Designing an antibody Fv against a GIY-YIG domain-containing protein

The target is a GIY-YIG domain-containing protein from Gammaproteobacteria.

Target sequence: MSDWKNIGMLDESDCDFSNYNNKIGVYKGELDGKLVYVGKATELNNGGYRKRLRDYTRISNSGRNYPAGLKMYRYKSNINISILMVTTVNEAVNLERETIKKLKPKWNNQA

Starting heavy chain (HC) and light chain (LC), each numbered sequentially: VH: QVQLVQSGAEVKKPGASVKVSCETSGYTSTSDEISWVRQAPGHGLEWMGWIFFSGRTANYAQKLQGRVTMTTDTSTSTAYMELRSLRSDDTAVYYCARIDVISLDKYYWGQGTLVTVSS VL: DIQMTQSPSSVSASVGDRVTITCRASQGVSLDLAWFQHKPGKAPKLLIYAASNLKSGVPSRFSGSGSGTDFTLTISSLQPEDFATYYCQQYGLYGNTFGQGTRLEIK

A model of the two together, with the target as the first chain:
């Protein structure tokens, strides 16, 4: 898990994510500098990171109606996003699994 | 041991403002949510708004938009709630609560502050 | 704002009884639901967080269940100290919206 790239705040008003359209990989959310969530973007031909991250901030909760997704939305103005880009969906899936096992983000393991 | 200590009871006239303080001892974190809740006599608990202790973002109950301001002072570990243009139906006990947003299992309440609004 | 509806508004029960209180959210809140006990003159007390997790120090006779929009608090065998008002609260979406409360009274 080498070099995370900081790509800005989750809240759309501060960040558009347009540079990451159709890019895929793993992302992490940090709430005021503390790691809270790890997820993946896998829609290589349908927005990738841009779509996945914007799902957390739009009015409809479609695509985020689960405990961590609701928290990402609730605290979106205080969550910073960093990414690890990959080129295949299988790499993103495997990298997410290993990253969650290693870093054990609190919101991924929320009961 | 974590304690939230609120400022003392206040008596106000309609049209005035009140500012309630909530000081935390034994706990300092910028990842905490500070929530303000009130209970009018004979009524249930009413959420008023929340703010991160870092002070960056506040959310207010729609009913109170425009009349309430929530702020924090991290150097003194104190949160503030100011309610303006007071009315008699603002008479209530006002509580602050501090929640660890990462774990959600640490939830602390202040002792409450009675605000009485009477002509 | 999210609306939270509790049922019943009050219940009269005896020591040893099993009591069930329900809470319905107007929108899905997943598991982000807490239960509080509130006695006159005291601050509210957290009993259950994340729908079903018992807060440390709270007796095991308290339990919570549910997800999404429908949630339940159960007290398996009432004790004298359990007579209070109980509130659900969502914290998954906008605000920390409370239900209207359920008053639990001695019969």
């Amino acid at each position: 898990m080498s070099d995370w790239k900081n790509i800005g705040m989750l809240d759309e008003s501060d960040c558009d994510f347009s540079n990451y359209n159709n890019k895929i990989g793993v992302y992490k959310g940090e709430l005021d500098g503390k790691l809270v969530y790890v997820g993946k973007a896998t829609e290589l031909n349908n927005g990738g990171y841009r779509k996945r991250l914007r799902d957390y901030t739009r009015i409809s909760n479609s695509g985020r109606n689960y405990p961590a997704g609701l928290k990402m939305y609730r605290y979106k103005s205080n969550i910073n996003i960093s990414i690890l880009m990959v080129t295949t969906v299988n790499e993103a899936v495997n990298l997410e699994r290993e990253t969650i096992k290693k870093l054990k983000p609190k919101w991924n393991n929320q009961a | 041991q974590v304690q939230l200590v609120q400022s003392g009871a206040e008596v106000k006239k309609p049209g005035a403002s009140v500012k309630v303080s909530c000081e935390t001892s034994g706990y300092t974190s910028t990842s905490d949510e500070i929530s303000w809740v009130r209970q009018a006599p004979g009524h249930g608990l009413e959420w008023m708004g929340w703010i991160f202790f870092s002070g960056r973002t506040a959310n207010y109950a729609q009913k109170l938009q425009g009349r309430v301001t929530m702020t924090t002072d991290t150097s003194t570990s104190t949160a503030y709630m100011e309610l303006r243009s007071l009315r008699s139906d603002d008479t209530a006990v006002y509580y602050c609560a501090r929640i660890d947003v990462i774990s959600l299992d640490k939830y602390y309440w202040g002792q409450g502050t009675l605000v009485t609004v009477s002509s | 704002d999210i609306q939270m509806t509790q049922s019943p508004s009050s219940v009269s029960a005896s020591v040893g009884d099993r009591v069930t209180i329900t809470c319905r959210a107007s929108q899905g809140v997943s598991l982000d639901l807490a239960w509080f006990q509130h006695k006159p003159g005291k601050a509210p007390k957290l009993l259950i967080y994340a729908a079903s997790n018992l807060k440390s120090g709270v007796p095991s006779r308290f339990s919570g269940s549910g997800s999404g929009t429908d949630f339940t608090l159960t007290i398996s065998s009432l004790q004298p100290e359990d007579f209070a008002t109980y509130y659900c609260q969502q914290y998954g979406l906008y605000g920390n919206t409370f239900g209207q409360g359920t008053r639990l009274e001695i019969k």

All structures and outcomes below are unverified predictions, computed rather than measured.

(1) Replacing E with Q at HC position 33 and F with Y at HC position 52 was predicted to be strongly deleterious relative to the starting design. E33 had formed a salt bridge with target R74 and a hydrogen bond to target Y75, while F52 lay against target L31, Y75 and N78. The variant could not be placed reliably. Glutamine cannot form a salt bridge, a plausible cause, although tyrosine's added hydroxyl may also have mattered.

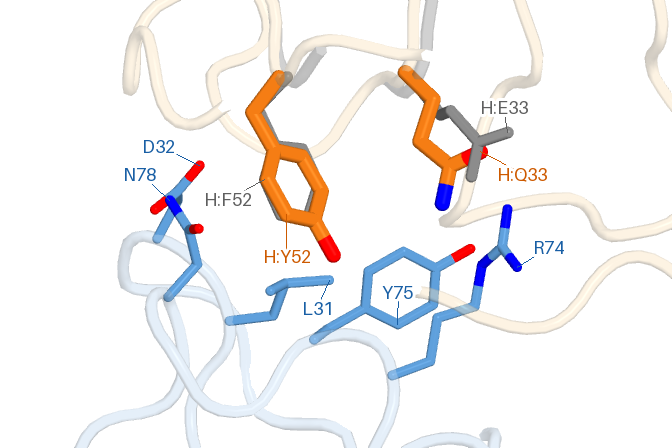
HC E33Q and F52Y are overlaid on the earlier pose near target L31, R74 and Y75, with old side chains gray, new ones orange and target residues blue. These views use one predicted model apiece and draw its polar contacts as dashes; the text counts only contacts that most of the models share.

(2) A variant with S to E at LC position 30 and L to G at LC position 93 underperformed in silico. S30 had rested against target Y66 and P67, and L93 against target L70. No dependable binding mode emerged. Glycine removes a hydrophobic side chain and loosens the backbone, which might explain the result.

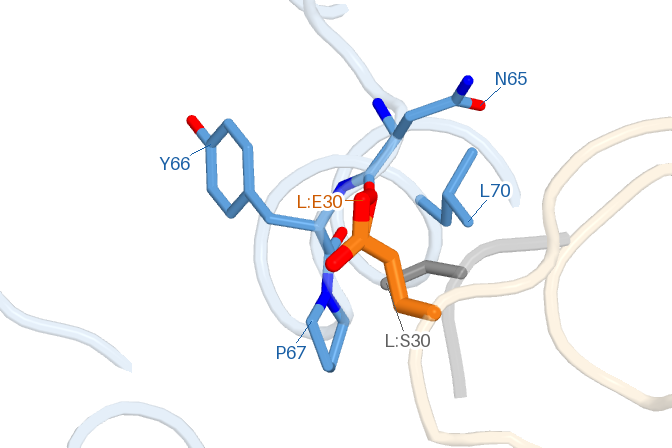
LC S30E is shown with target Y66, P67 and L70.

(3) Together, S to A at HC position 54 and L to F at LC position 93 were predicted to be neutral. Like serine, A54 only grazed target D32, which HC F52 now contacted. F93 gave up packing on target L70, but its backbone hydrogen-bonded to target R74, so gains and losses may have balanced. The starting design remained the current lead.

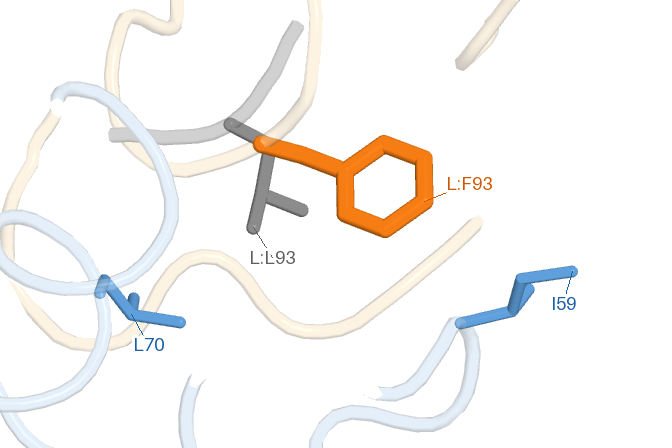
LC L93F is shown with target I59 and L70.

(4) With S to P at HC position 31 and W to L at HC position 50, the design underperformed badly in silico. S31 had only brushed target D32 and K34, whereas W50 had packed against target R74 and Y75. The new complex was too uncertain to interpret. Leucine lacks the broad aromatic face that suits arginine and tyrosine, and proline may have distorted its loop.

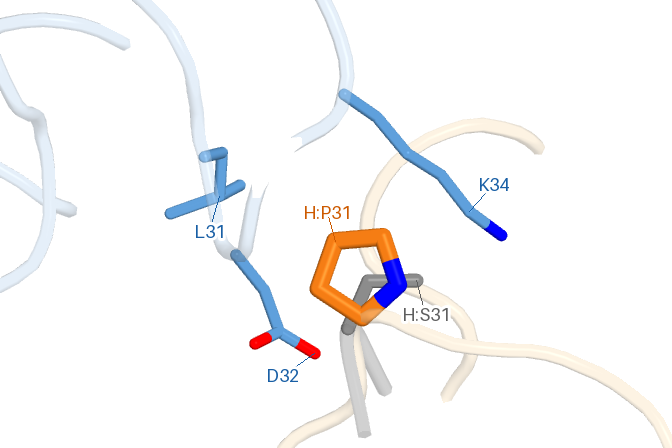
HC S31P is shown with target L31, D32 and K34.

(5) The replacements S to W at HC position 54 and Y to R at LC position 94 were predicted to be deleterious. The old residues had lightly touched target D32 and N78 (S54) and R74 (Y94); neither new one held a contact. HC V101 also lost its backbone hydrogen bond to target W107, and HC L104 its packing on target K71. Tryptophan's bulk or a positive charge near target R74 could have been responsible.

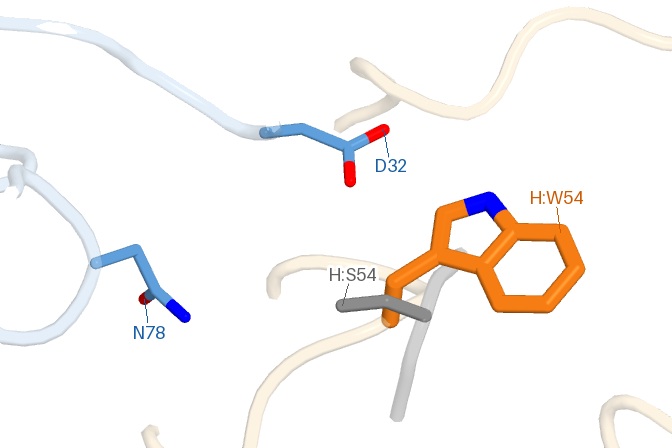
HC S54W is shown with target D32 and N78.

(6) Combining V to W at HC position 101 with Y to Q at LC position 94 was strongly deleterious in the model. V101 had nestled against target L31 and Y75, while Y94 made little contact. The variant found no convincing pose, possibly because tryptophan overfilled the space occupied by valine.

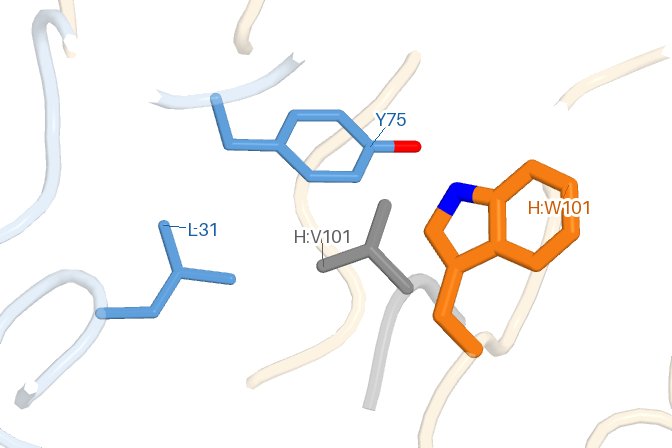
HC V101W is overlaid on the earlier pose beside target L31 and Y75.

(7) A variant carrying E to Y at HC position 33 and G to E at LC position 92 fell far short of the current lead in silico. Its placement was unreliable. Tyrosine removed the charge that paired with target R74, while glutamate added bulk and charge where glycine had skimmed target L70 and R74. As in variant 1, losing E33 was a likely contributor, though not an isolated one.

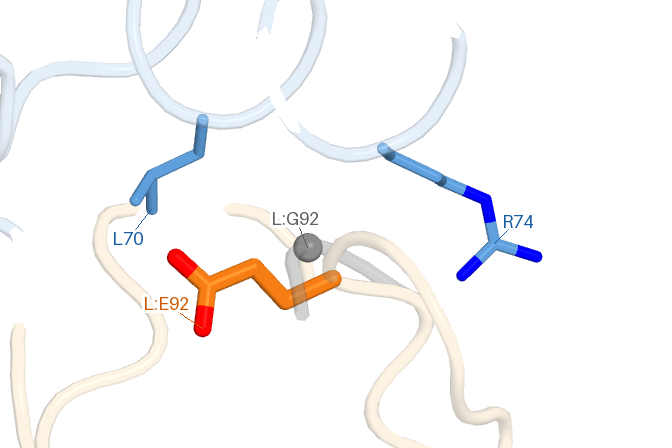
LC G92E is overlaid on the earlier pose beside target L70 and R74.

(8) Pairing V to W at HC position 101 with S to F at LC position 30 was predicted to be highly deleterious. Again no trustworthy complex formed. Phenylalanine may have crowded target Y66 and P67, but two large setbacks sharing W101 suggested limited room beside target L31 and Y75.

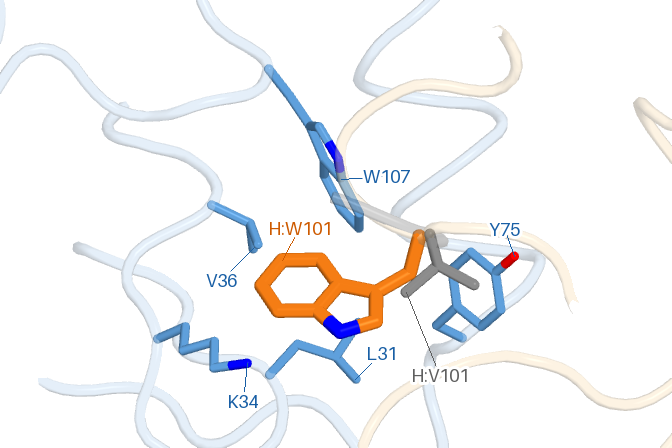
HC V101W is shown with target L31, Y75 and W107.

(9) With Y to L at LC position 94 and G to Q at LC position 95, the variant outperformed the current lead in silico and took its place. Where tyrosine had just reached target R74, leucine packed against both Y73 and R74 of the target. Q95 lacked glycine's backbone hydrogen bond to target R74, and LC L93 left target L70. Leucine's fit against an aromatic ring and arginine's aliphatic stem probably outweighed these losses.

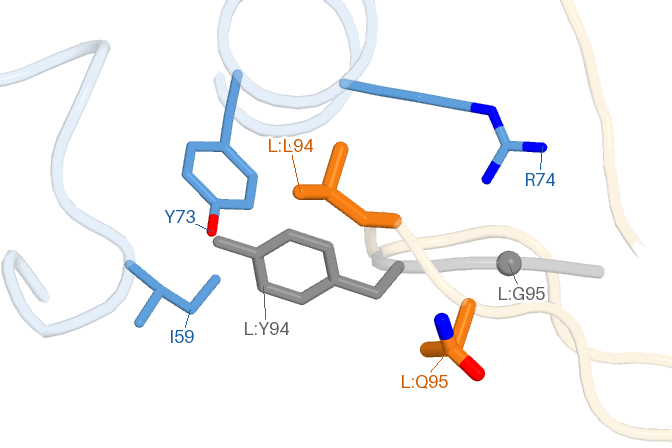
LC Y94L and G95Q are shown with target Y73 and R74.

(10) The predicted effect of V to A at LC position 29 and L to I at LC position 93 was neutral, and neither was kept. A29 made only glancing contacts. I93 retained leucine's packing on target Y73 and added target L70, but lost the backbone hydrogen bond to target R74. LC L31 shifted from target P67 to L70, K71 and R74, while LC D32 lost its salt bridge to target K71 and LC Y91 its bond to target R74. New packing apparently offset lost polar contacts.

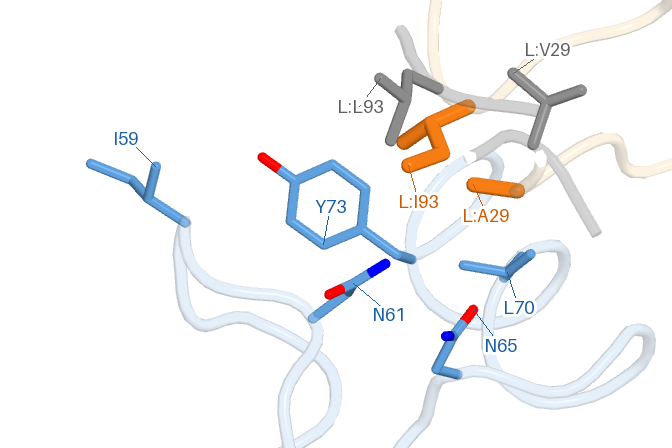
LC L93I and V29A are shown with target N65, L70 and Y73.

(11) Replacing S with G at HC position 29 and G with A at LC position 92 was predicted to be beneficial, and both were carried forward. The contacts did not explain the gain. G29 lost serine's hydrogen bond to target K34, HC V101 lost its bond to target W107, and A92 grazed target L70 and R74 just as glycine had.

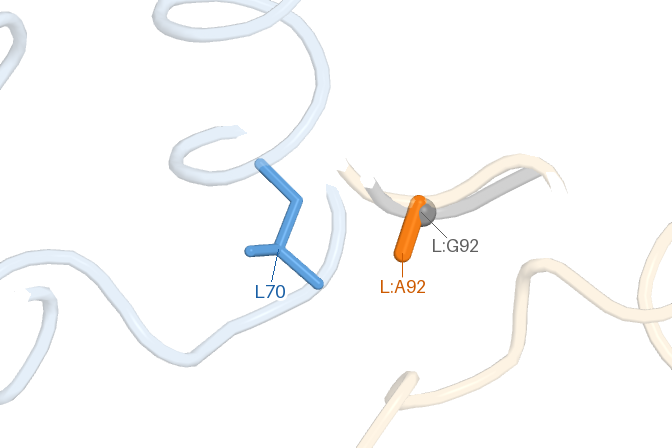
LC G92A is shown with target L70.

(12) A variant with T to N at HC position 30 and L to I at LC position 94 underperformed in silico. N30 brushed target K34 instead of D32, and I94 packed on target Y73 and R74 as leucine had. These similar contacts offered little explanation, although isoleucine's branching near the backbone may have fitted less well.

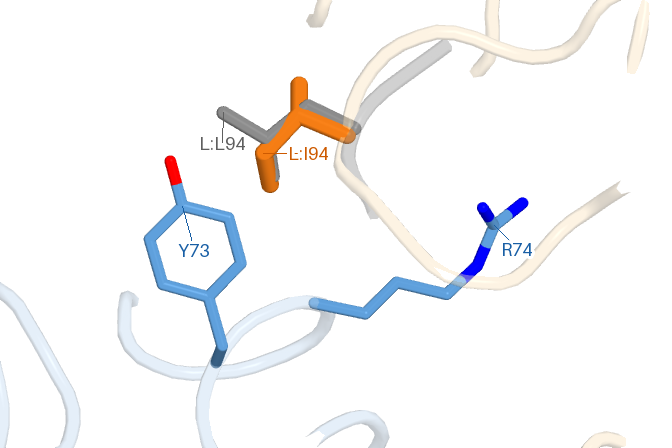
LC L94I is shown with target Y73 and R74.

(13) Introducing I to S at HC position 99 and N to F at LC position 96 was predicted to be severely deleterious. F96 packed against target R74 but could not reproduce asparagine's hydrogen bond to it. Neither residue at HC position 99 held a target contact, though isoleucine may have supported the loop. HC T30 gained a hydrogen bond to target K34, and HC T57 left target S77. The result was consistent with target R74 preferring a polar partner here.

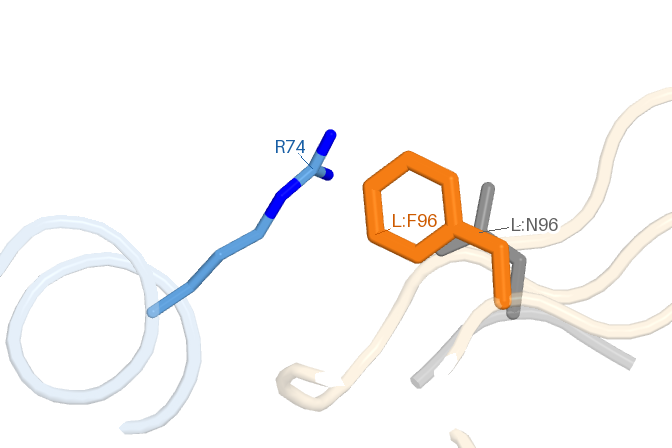
LC N96F is shown with target R74.

(14) The combination of S to Y at HC position 54 and V to I at HC position 101 was deleterious in the model. I101 added target L31 to valine's contact with target Y75, and LC L31 reached target A111, but Y54 lost serine's light touch on target D32. Extra packing thus did not ensure improvement. With variants 3 and 5, this suggested that HC position 54 favors small residues.

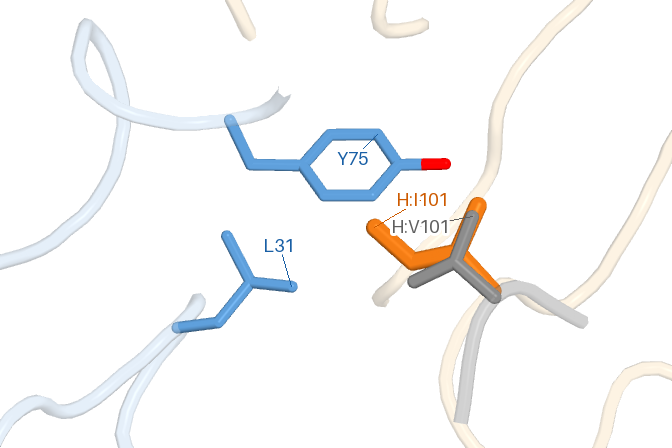
HC V101I is shown with target L31 and Y75.

(15) Changing S to P at LC position 30 and Y to K at LC position 91 was predicted to be neutral, leaving the current lead in place. P30 lost faint contacts with target P67 and L70. K91 traded a backbone hydrogen bond to target R74 for packing against it, bringing like charges close. A new backbone bond from LC Q95 to that arginine may have compensated.

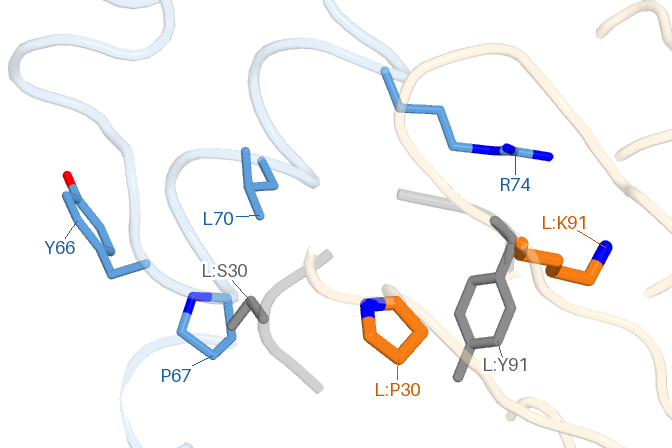
LC Y91K and S30P are shown with target P67, L70 and R74.

(16) With T to A at HC position 30 and S to D at LC position 30, the design underperformed in silico. Both residues kept their predecessors' marginal contacts, A30 with target D32 and D30 with target P67 and L70. HC F52 no longer packed on target D32, but the cause of the decline was unclear.

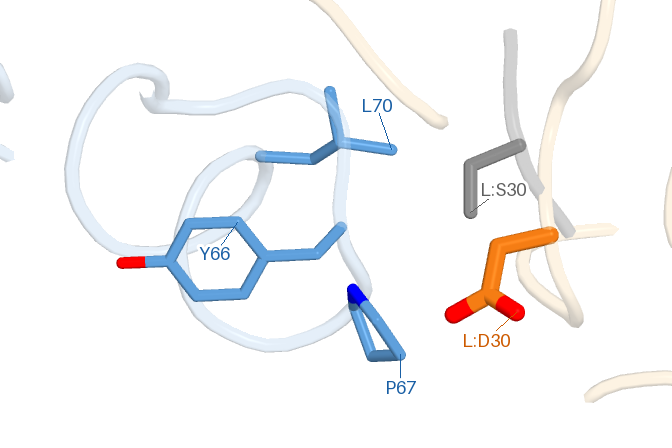
LC S30D is shown with target Y66, P67 and L70.

(17) A variant with L to E at HC position 104 and S to E at LC position 30 outperformed the current lead in silico and replaced it. L104 had no stable contact by this stage, whereas E104 formed a salt bridge with target K71. E30 packed on target Y66, P67 and L70, probably through a longer reach than serine or aspartate. Either replacement could have driven the gain. In hindsight, G93 was the likelier liability in variant 2, although the background differed.

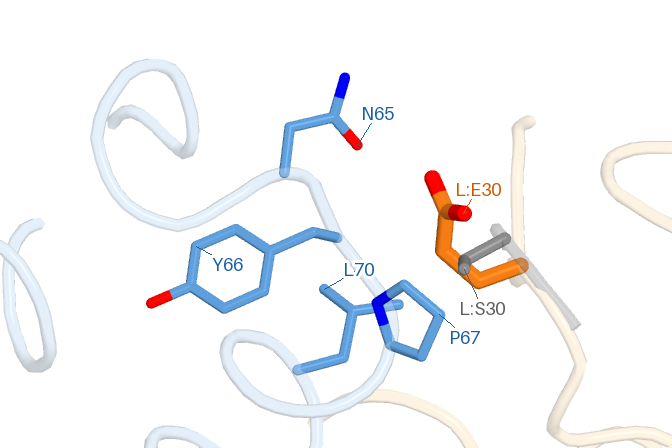
LC S30E is shown with target Y66, P67 and L70.

Variant 17 was the best overall and far outperformed the starting design in silico, with moderate confidence in its modelled interface. It carried G29 and E104 in HC, and E30, A92, L94 and Q95 in LC.

Final sequences: VH: QVQLVQSGAEVKKPGASVKVSCETSGYTGTSDEISWVRQAPGHGLEWMGWIFFSGRTANYAQKLQGRVTMTTDTSTSTAYMELRSLRSDDTAVYYCARIDVISEDKYYWGQGTLVTVSS VL: DIQMTQSPSSVSASVGDRVTITCRASQGVELDLAWFQHKPGKAPKLLIYAASNLKSGVPSRFSGSGSGTDFTLTISSLQPEDFATYYCQQYALLQNTFGQGTRLEIK

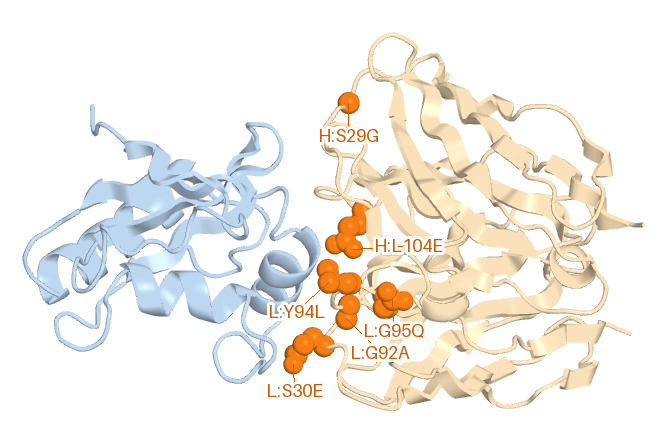
The final complex is shown with the target pale blue, the binder pale orange and the changed side chains as orange spheres.

The predictions favor a binder centered on the target helix that carries K71, R74 and Y75. Target R74 is best met by an acid at HC position 33, an aromatic face at HC position 50, a hydrogen-bonding side chain at LC position 96 and the backbone of LC positions 91 and 93. Target K71 suits acids at HC position 104 and LC position 32. Leucine at LC position 94 covers target Y73, and glutamate at LC position 30 reaches target Y66, P67 and L70. Hydrophobic HC F52, V101 and I102 complete the interface against target L31, Y75 and V36, respectively.

Because replacements came in pairs, the cautions are inferences. The predictions argue against removing HC E33, HC W50 or LC N96, enlarging HC positions 54 or 101, and placing glycine at LC position 93.